# Designing a minibinder for the sheet face of uS5

The surface this binder covers is a stretch of beta sheet with exposed phenylalanines and valines, flanked by helices and loops and dotted with positive charges. It belongs to small ribosomal subunit protein uS5 from Similichlamydia.

Target sequence: MSKDKEKGGVQERVLFVGRCSKVVKGGRRFSFFAVVVAGNGDGKVGFAMSKANELSDCIRRGGELAKRNLIEFEREGGTVPHTVRVRWDGTVVMIKPARPGTGLIAGSCVRNILELAGIRDAVAKLYGSNNKSNQVHATFRALKRFRNRRELMQLRKTG

The starting binder, 65 residues long: DEEYEYYDLLAEPFPSPRFIEKAKRIIRALEEAIERYSKTDPEEVRVLEQLKRFFEEELREAESQ

A model of the two together, with the target as the first chain:
């Protein structure tokens, strides 16, 4: 993990870096990419994927974009309010609550996202494809599915 | 049509012995790749060298705590 960078109470964390290539006439063209997560440790977290010809530009731009794309989600103290299970393409993420003191029992990208989001106690599992982009997308989709107690009771009555 | 190659060192806890050990392995693999392509593919070498410098900086940061 790259060093966290605090800006206005929001920390950044680079989850993945790499290169992407495209076959063109006469060979391959390369560029860099980075996946950056930003979070305030207090229920706001976001991410961005950035591509550039220079790796440092990827990381800087990715951080800027991640901070503009923060989402809020429902929490219950240091944990999540209920179990969610979501799919993004071929990747499935399951996140469930845990008692205080359990810690984060999660795969590396999910753990990093939950930490920056301010979750201290949860269990998460990844299934299916190992595609890193899909893992991040699925995790954020899961965060968006959390409902508070009032909302959850409404959903059970209507559905 | 685009292919992606990920380096997942940054998902390891920072700093940690696992982070440091994995960083060293990635850097060695990049050095070997740079040697392999050094006379035949300058664009590949340019990309590999930027990745190597990035991970060398990360390793330095982790070792300094």
């Amino acid at each position: 993990m790259s060093k966290d960078k605090e800006k206005g109470g929001v920390q950044e964390r680079v989850l993945f870096v790499g290169r992407c290539s495209k076959v063109v006439k006469g060979g391959r063209r390369f560029s860099f990419f980075a996946v950056v997560v930003a979070g305030n440790g207090d229920g706001k977290v976001g991410f961005a994927m950035s591509k550039a010809n220079e790796l440092s530009d990827c990381i800087r731009r990715g951080g800027e974009l991640a901070k503009r794309n923060l989402i809020e989600f429902e929490r219950e103290g240091g944990t999540v309010p209920h179990t969610v299970r979501v799919r993004w393409d071929g990747t499935v993420v399951m996140i469930k609550p845990a008692r205080p003191g359990t810690g984060l029992i999660a795969g590396s990208c999910v753990r990093n996202i939950l930490e920056l989001a301010g979750i201290r106690d949860a269990v998460a599992k990844l299934y299916g494809s190992n595609n890193k982009s899909n893992q991040v997308h699925a995790t954020f989709r899961a965060l968006k599915r959390f409902r508070n107690r009032r909302e959850l009771m409404q959903l059970r009555k209507t559905g | 049509d685009e292919e992606y190659e990920y380096y997942d060192l940054l998902a390891e806890p920072f700093p940690s012995p696992r982070f440091i050990e994995k960083a060293k392995r990635i850097i060695r693999a990049l050095e070997e790749a740079i040697e392999r392509y050094s006379k035949t593919d300058p664009e590949e070498v340019r990309v590999l060298e930027q990745l190597k410098r990035f991970f060398e900086e990360e390793l330095r940061e982790a070792e300094s705590q």

All structures and binding effects here come from a model, and none is an experimental result. Each mutant is built on, and compared with, the best design so far, called the parent sequence. Mutations are always in the binder.

## 1. E2Y

Binder E2 forms a salt bridge with target K51. What happens with tyrosine there?

Prediction: Binding is expected to weaken. The model finds no reliable placement, perhaps because the charge pair is gone.

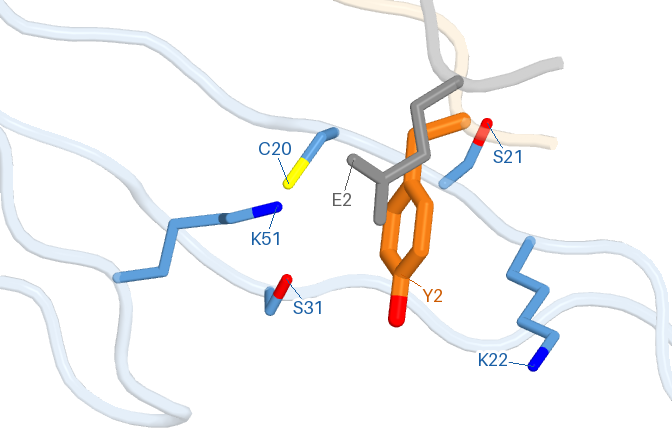
E2Y near target K22 and K51, with the old side chain gray, the new one orange and target residues blue. Only one of the repeated predictions is pictured each time, with dashes for its possible hydrogen bonds; the text counts only contacts that most of the models share.

## 2. E44R

Binder E44 pairs with target R19 and rests against target F30. What does reversing its charge do?

Prediction: The mutant is far less likely to bind, by the model. No convincing complex emerges, plausibly because the two arginines repel.

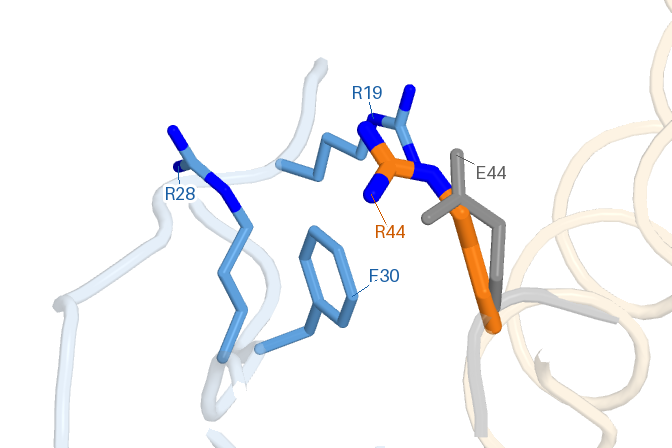
E44R laid onto the parent's pose, beside target R19, R28 and F30.

## 3. E3Q, F14N and F19L

Binder E3 has a backbone hydrogen bond to target S21 and a salt bridge to target R28. Binder F14 grazes target M1, and binder F19 has no lasting contact. How does changing all three play out?

Prediction: The model expects a greatly destabilized complex and cannot place the binder reliably. A lost charge pair or a disturbed fold could be responsible.

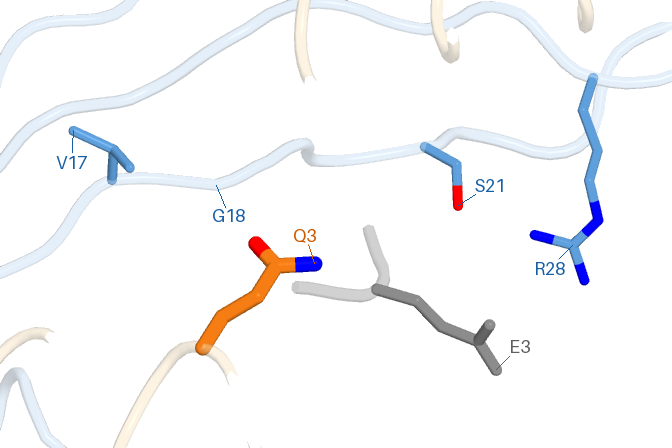
E3Q laid onto the parent's pose, near target S21 and R28.

## 4. L10I

Binder L10 leans on target V14. Does its isomer behave differently?

Prediction: Isoleucine is predicted to weaken binding. It touches target V14, L15 and N112, so the contacts do not explain the decline.

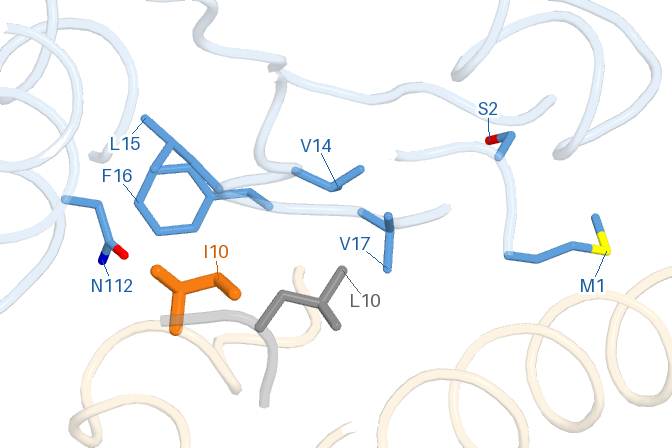
L10I with target V14, L15 and N112.

## 5. L51I

Binder L51, in the third helix, lies over target G18 and F32. What does the same swap do here?

Prediction: Binding becomes much less likely, by the model, with no dependable pose. Isoleucine branches close to the backbone and may fit poorly into the space above the glycine.

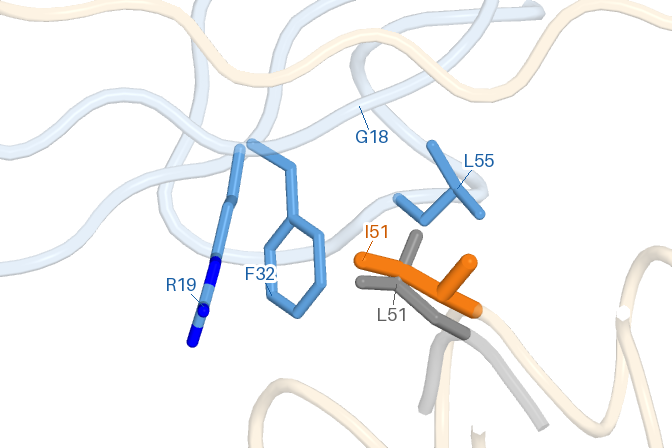
L51I beside target G18 and F32.

## 6. L10V, V47W and F54D

Binder L10 touches target V14, binder V47 meets target R19, F30 and F32, and binder F54 covers target V17, L55 and I59. What if the first shrinks, the second grows and the third gains a charge?

Prediction: The trio is predicted to destabilize the complex severely, leaving its geometry uncertain. Crowding by tryptophan and burial of aspartate are both plausible causes.

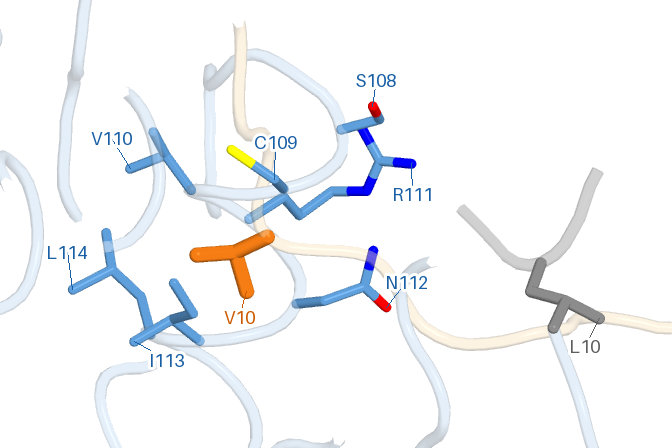
L10V laid onto the parent's pose, with target S108, R111 and N112.

## 7. E5I

Binder E5 engages target R19 through a backbone hydrogen bond, packing and a salt bridge. How does a hydrophobic replacement fare?

Prediction: E5I is predicted to stabilize the complex, and it joins the parent sequence. The salt bridge goes, but the backbone bond and packing remain. Binder Y4 gains packing against target K51, as does binder P13 against target R111. Isoleucine may suit a backbone that pairs with a strand.

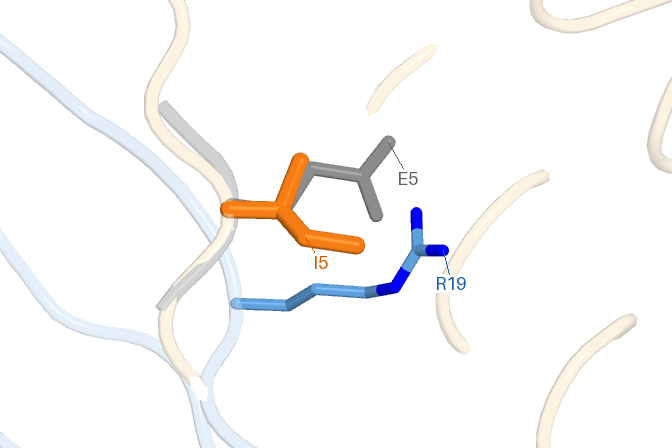
E5I next to target R19.

## 8. E3K, Y7F and F54H

Binder E3 bonds to the backbone of target S21. Binder Y7 lies along target V17 and G18, hydrogen bonding to V17 and R19, while binder F54 covers target V17, L55 and I59. What follows from replacing them together?

Prediction: Computed binding weakens sharply, and no clear pose remains. Losing the tyrosine hydroxyl or putting polar histidine on a hydrophobic patch may contribute.

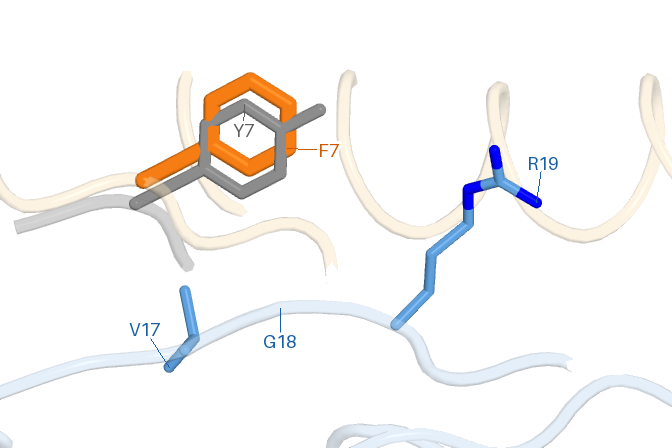
Y7F with target V17, G18 and R19.

## 9. D8S, L51M and F55M

Binder D8 touches target F16 and pairs with target K132. Binder L51 meets target G18, R19 and F32, and binder F55 meets target V17. What do a serine and two methionines bring?

Prediction: By the model, this mutant is far less likely to bind. Its placement is unresolved, and the lost charge cannot be separated from the altered packing.

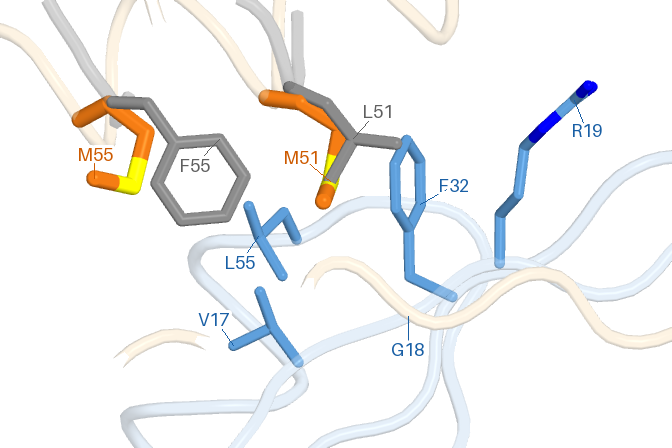
L51M and F55M near target V17, G18 and F32.

## 10. Y6M, E12F and P13D

Binder Y6 nestles against target F16, F33 and K132. In the binder's following loop, E12 brushes target R111 and P13 rests on it. How does this region respond to change?

Prediction: The complex is predicted to be much less stable, with no trustworthy arrangement. Removing an aromatic ring or a loop-stiffening proline might explain it.

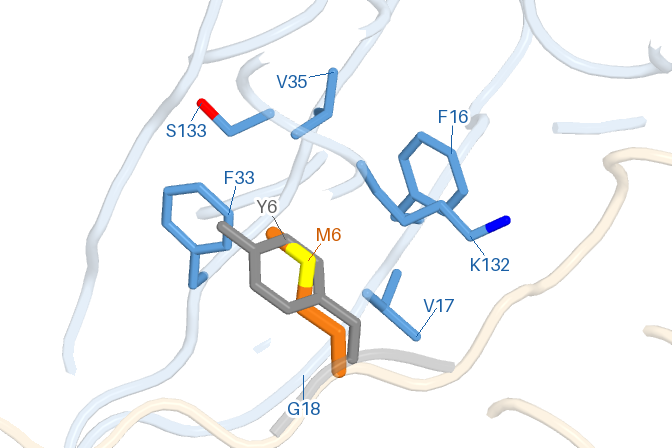
Y6M among target F16, F33 and K132.

## 11. E2F

Binder E2 now touches target K22 as well as pairing with target K51. What about phenylalanine?

Prediction: It is predicted to weaken binding greatly. The ring meets target C20, but contacts elsewhere with target K132, N112 and F30 are lost. Together with E2Y, this suggests the negative charge matters.

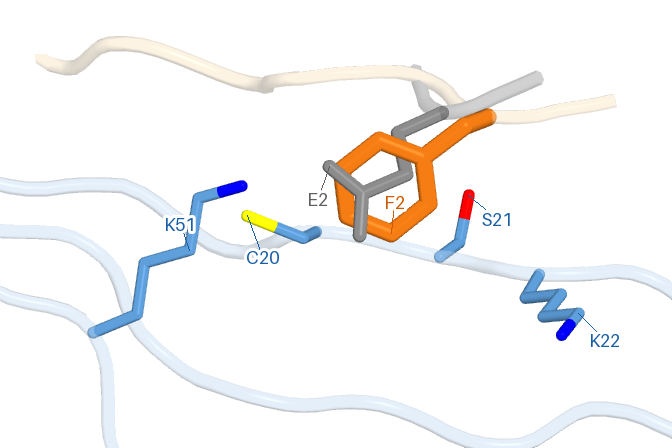
E2F near target C20, K22 and K51.

## 12. E12P, Q50L and L51K

Binder E12 skims target R111, and binder L51 covers target G18, R19 and F32. Binder Q50 touches target F32 and hydrogen bonds to target E54 and the L55 backbone. What is the effect of swapping all three?

Prediction: The model makes binding far less likely and settles on no pose. Leucine cannot make glutamine's side-chain hydrogen bonds, and lysine may be costly to bury.

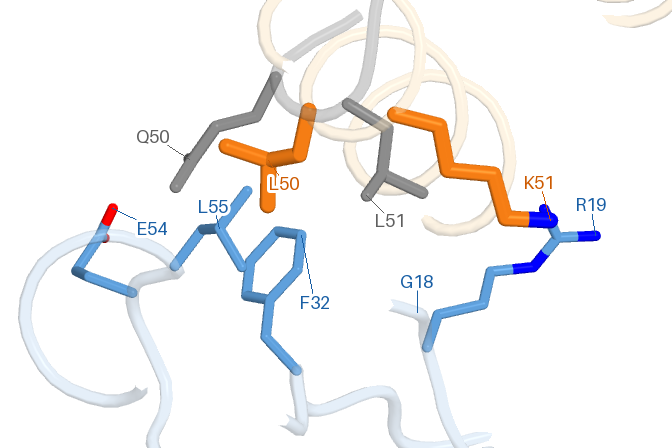
L51K and Q50L laid onto the parent's pose, with target F32, E54 and L55.

## 13. Q50Y

Binder Q50 sits among target F32, E54 and L55. What if it alone becomes tyrosine?

Prediction: Strong destabilization is expected, and the binder's position becomes uncertain. The bulky ring probably cannot reproduce glutamine's hydrogen bond geometry.

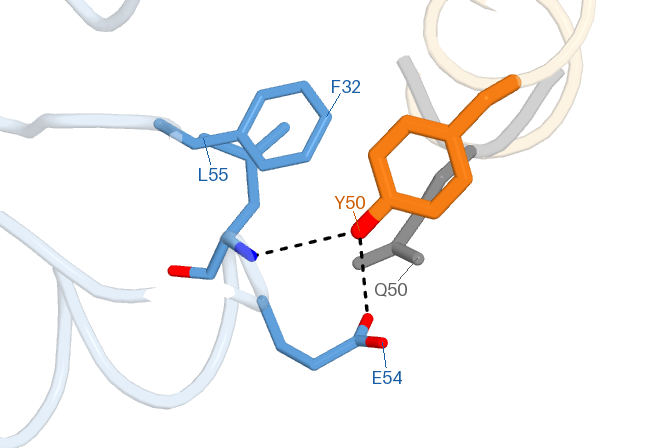
Q50Y beside target F32, E54 and L55.

## 14. D8F

Binder D8 contacts target F16 and forms a salt bridge with target K132. How does an aromatic ring compare?

Prediction: Modelled binding is much weaker, without a reliable pose. The charge pair may be worth more here than ring packing.

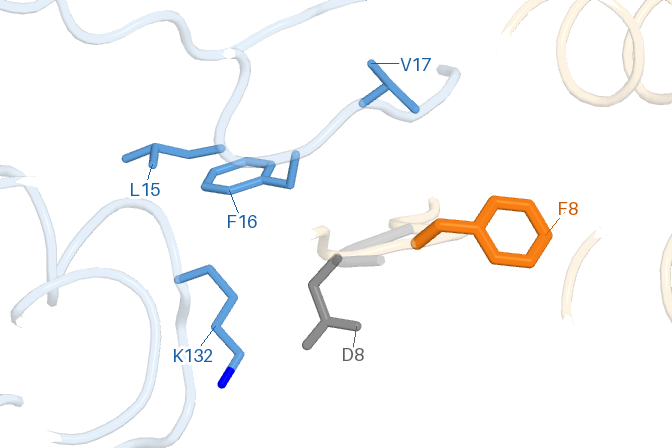
D8F near target F16 and K132.

## 15. F54L

Binder F54 spans target V17, L55 and I59. What does a smaller hydrophobic residue do?

Prediction: Leucine is predicted to destabilize the complex greatly. No firm placement is found, suggesting that this patch needs the ring's size and shape as well as its hydrophobicity.

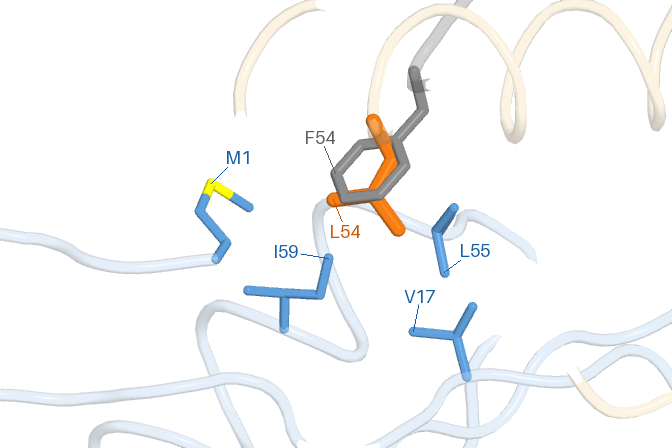
F54L with target V17, L55 and I59.

## 16. E44M

Binder E44 still pairs with target R19 and touches target F30. What happens when it is uncharged?

Prediction: The mutant is less likely to bind, by the model. Methionine touches both residues without the salt bridge, and binder Y6 loses contact with target F16. Removing the attraction seems to cost less than the repulsion introduced by E44R.

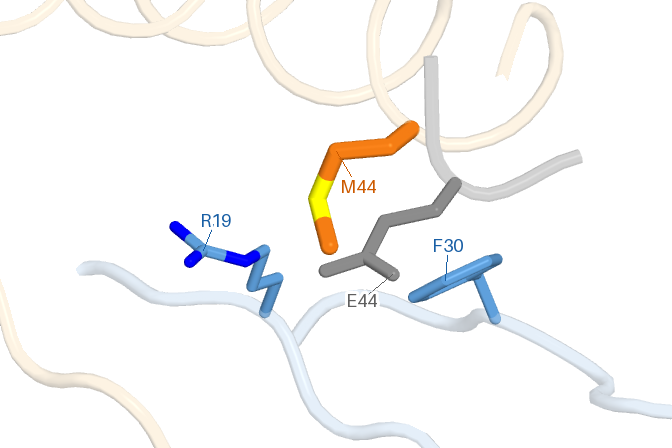
E44M beside target R19 and F30.

## 17. L9A

Binder L9, in the first helix, makes no consistent target contact. Does trimming it matter?

Prediction: L9A is predicted to strengthen binding and is carried forward. Alanine makes no steady contact either, but binder L10 gains packing with target V17, binder F14 a backbone bond with target M1, and binder E61 a salt bridge with target K3. The effect is presumably indirect.

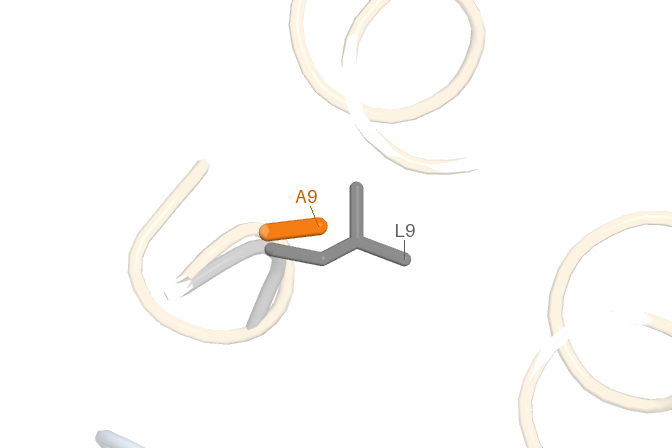
L9A, with no target residue close enough to draw.

## 18. E3D, Y4N and E57K

Binder E3 bonds to the backbone of target S21, binder Y4 touches target C20, F33 and K51, and binder E57 has no steady partner. What comes of two smaller side chains and a charge reversal?

Prediction: Together they are predicted to stabilize the complex, and all enter the parent sequence. The pose shifts, so that binder D3 touches target F16 and binder N4 hydrogen bonds to target K132. Binder E2 trades target K51 for R19, and binder I5 loses its backbone bond. Binder Y6 and Y7 gain target V17 and F16, respectively. The first helix may sit better this way, though no single mutation can take the credit.

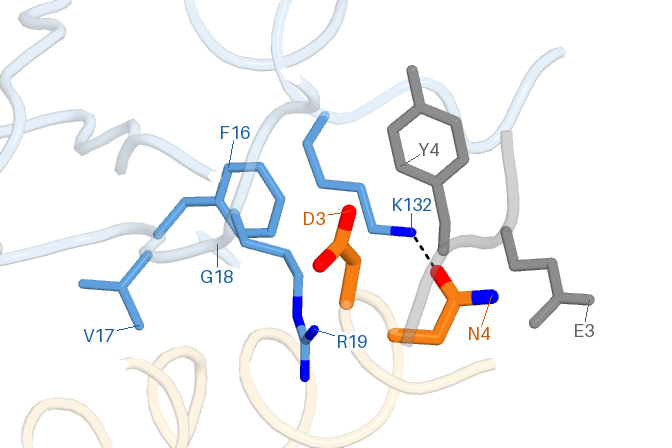
E3D and Y4N, with the old binder laid onto the new pose, near target F16, R19 and K132.

## 19. R46K

Binder R46 hydrogen bonds to the backbone of target F30 and N53. How does lysine, with the same charge, compare?

Prediction: It is expected to weaken binding. Lysine holds no steady contact, and binder E43 loses target R29 and F30, although binder L51 gains target F32. Arginine's forked tip probably bridges backbone groups that lysine cannot.

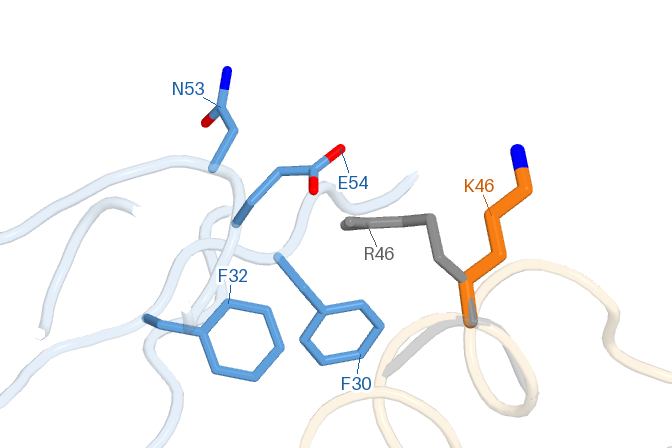
R46K near target F30 and N53.

## What this target wants

The best design is mutant 18, carrying E3D, Y4N, E5I, L9A and E57K. It is predicted to bind far more strongly than the starting binder, and the model is confident in its interface.

Final sequence: DEDNIYYDALAEPFPSPRFIEKAKRIIRALEEAIERYSKTDPEEVRVLEQLKRFFEKELREAESQ

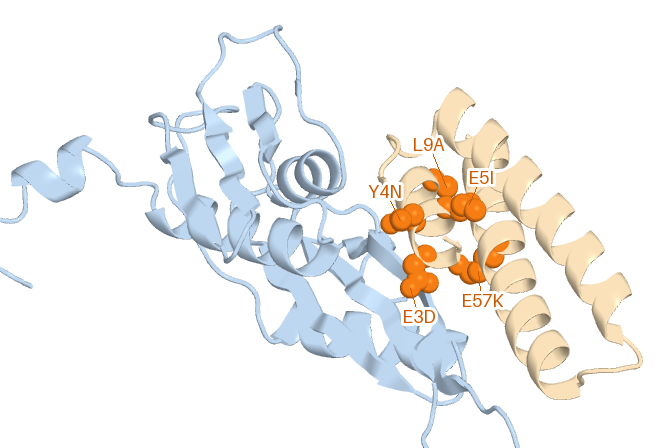
The final complex, with the target pale blue, the binder pale orange and side chains that differ from the start as orange spheres.

The predictions favor a hydrophobic center on the binder's third helix: phenylalanine at 54 over target V14, V17, L55 and I59, supported by binder V47 and F55. Around it they favor specific polar partners, with glutamates at 2 and 44 for target R19, arginine at 46 for the backbone of target F30 and N53, and glutamine at 50 for target E54 and L55.

The first helix appears more adaptable. In its final pose, binder Y7 and L10 gather around target F16, while binder N4 reaches target K132.

The predictions argue against aromatics at binder positions 2, 8 and 50, and against removing or reversing the charge at 44. Even conservative swaps deserve caution, since L10I, L51I, F54L and R46K each weaken predicted binding.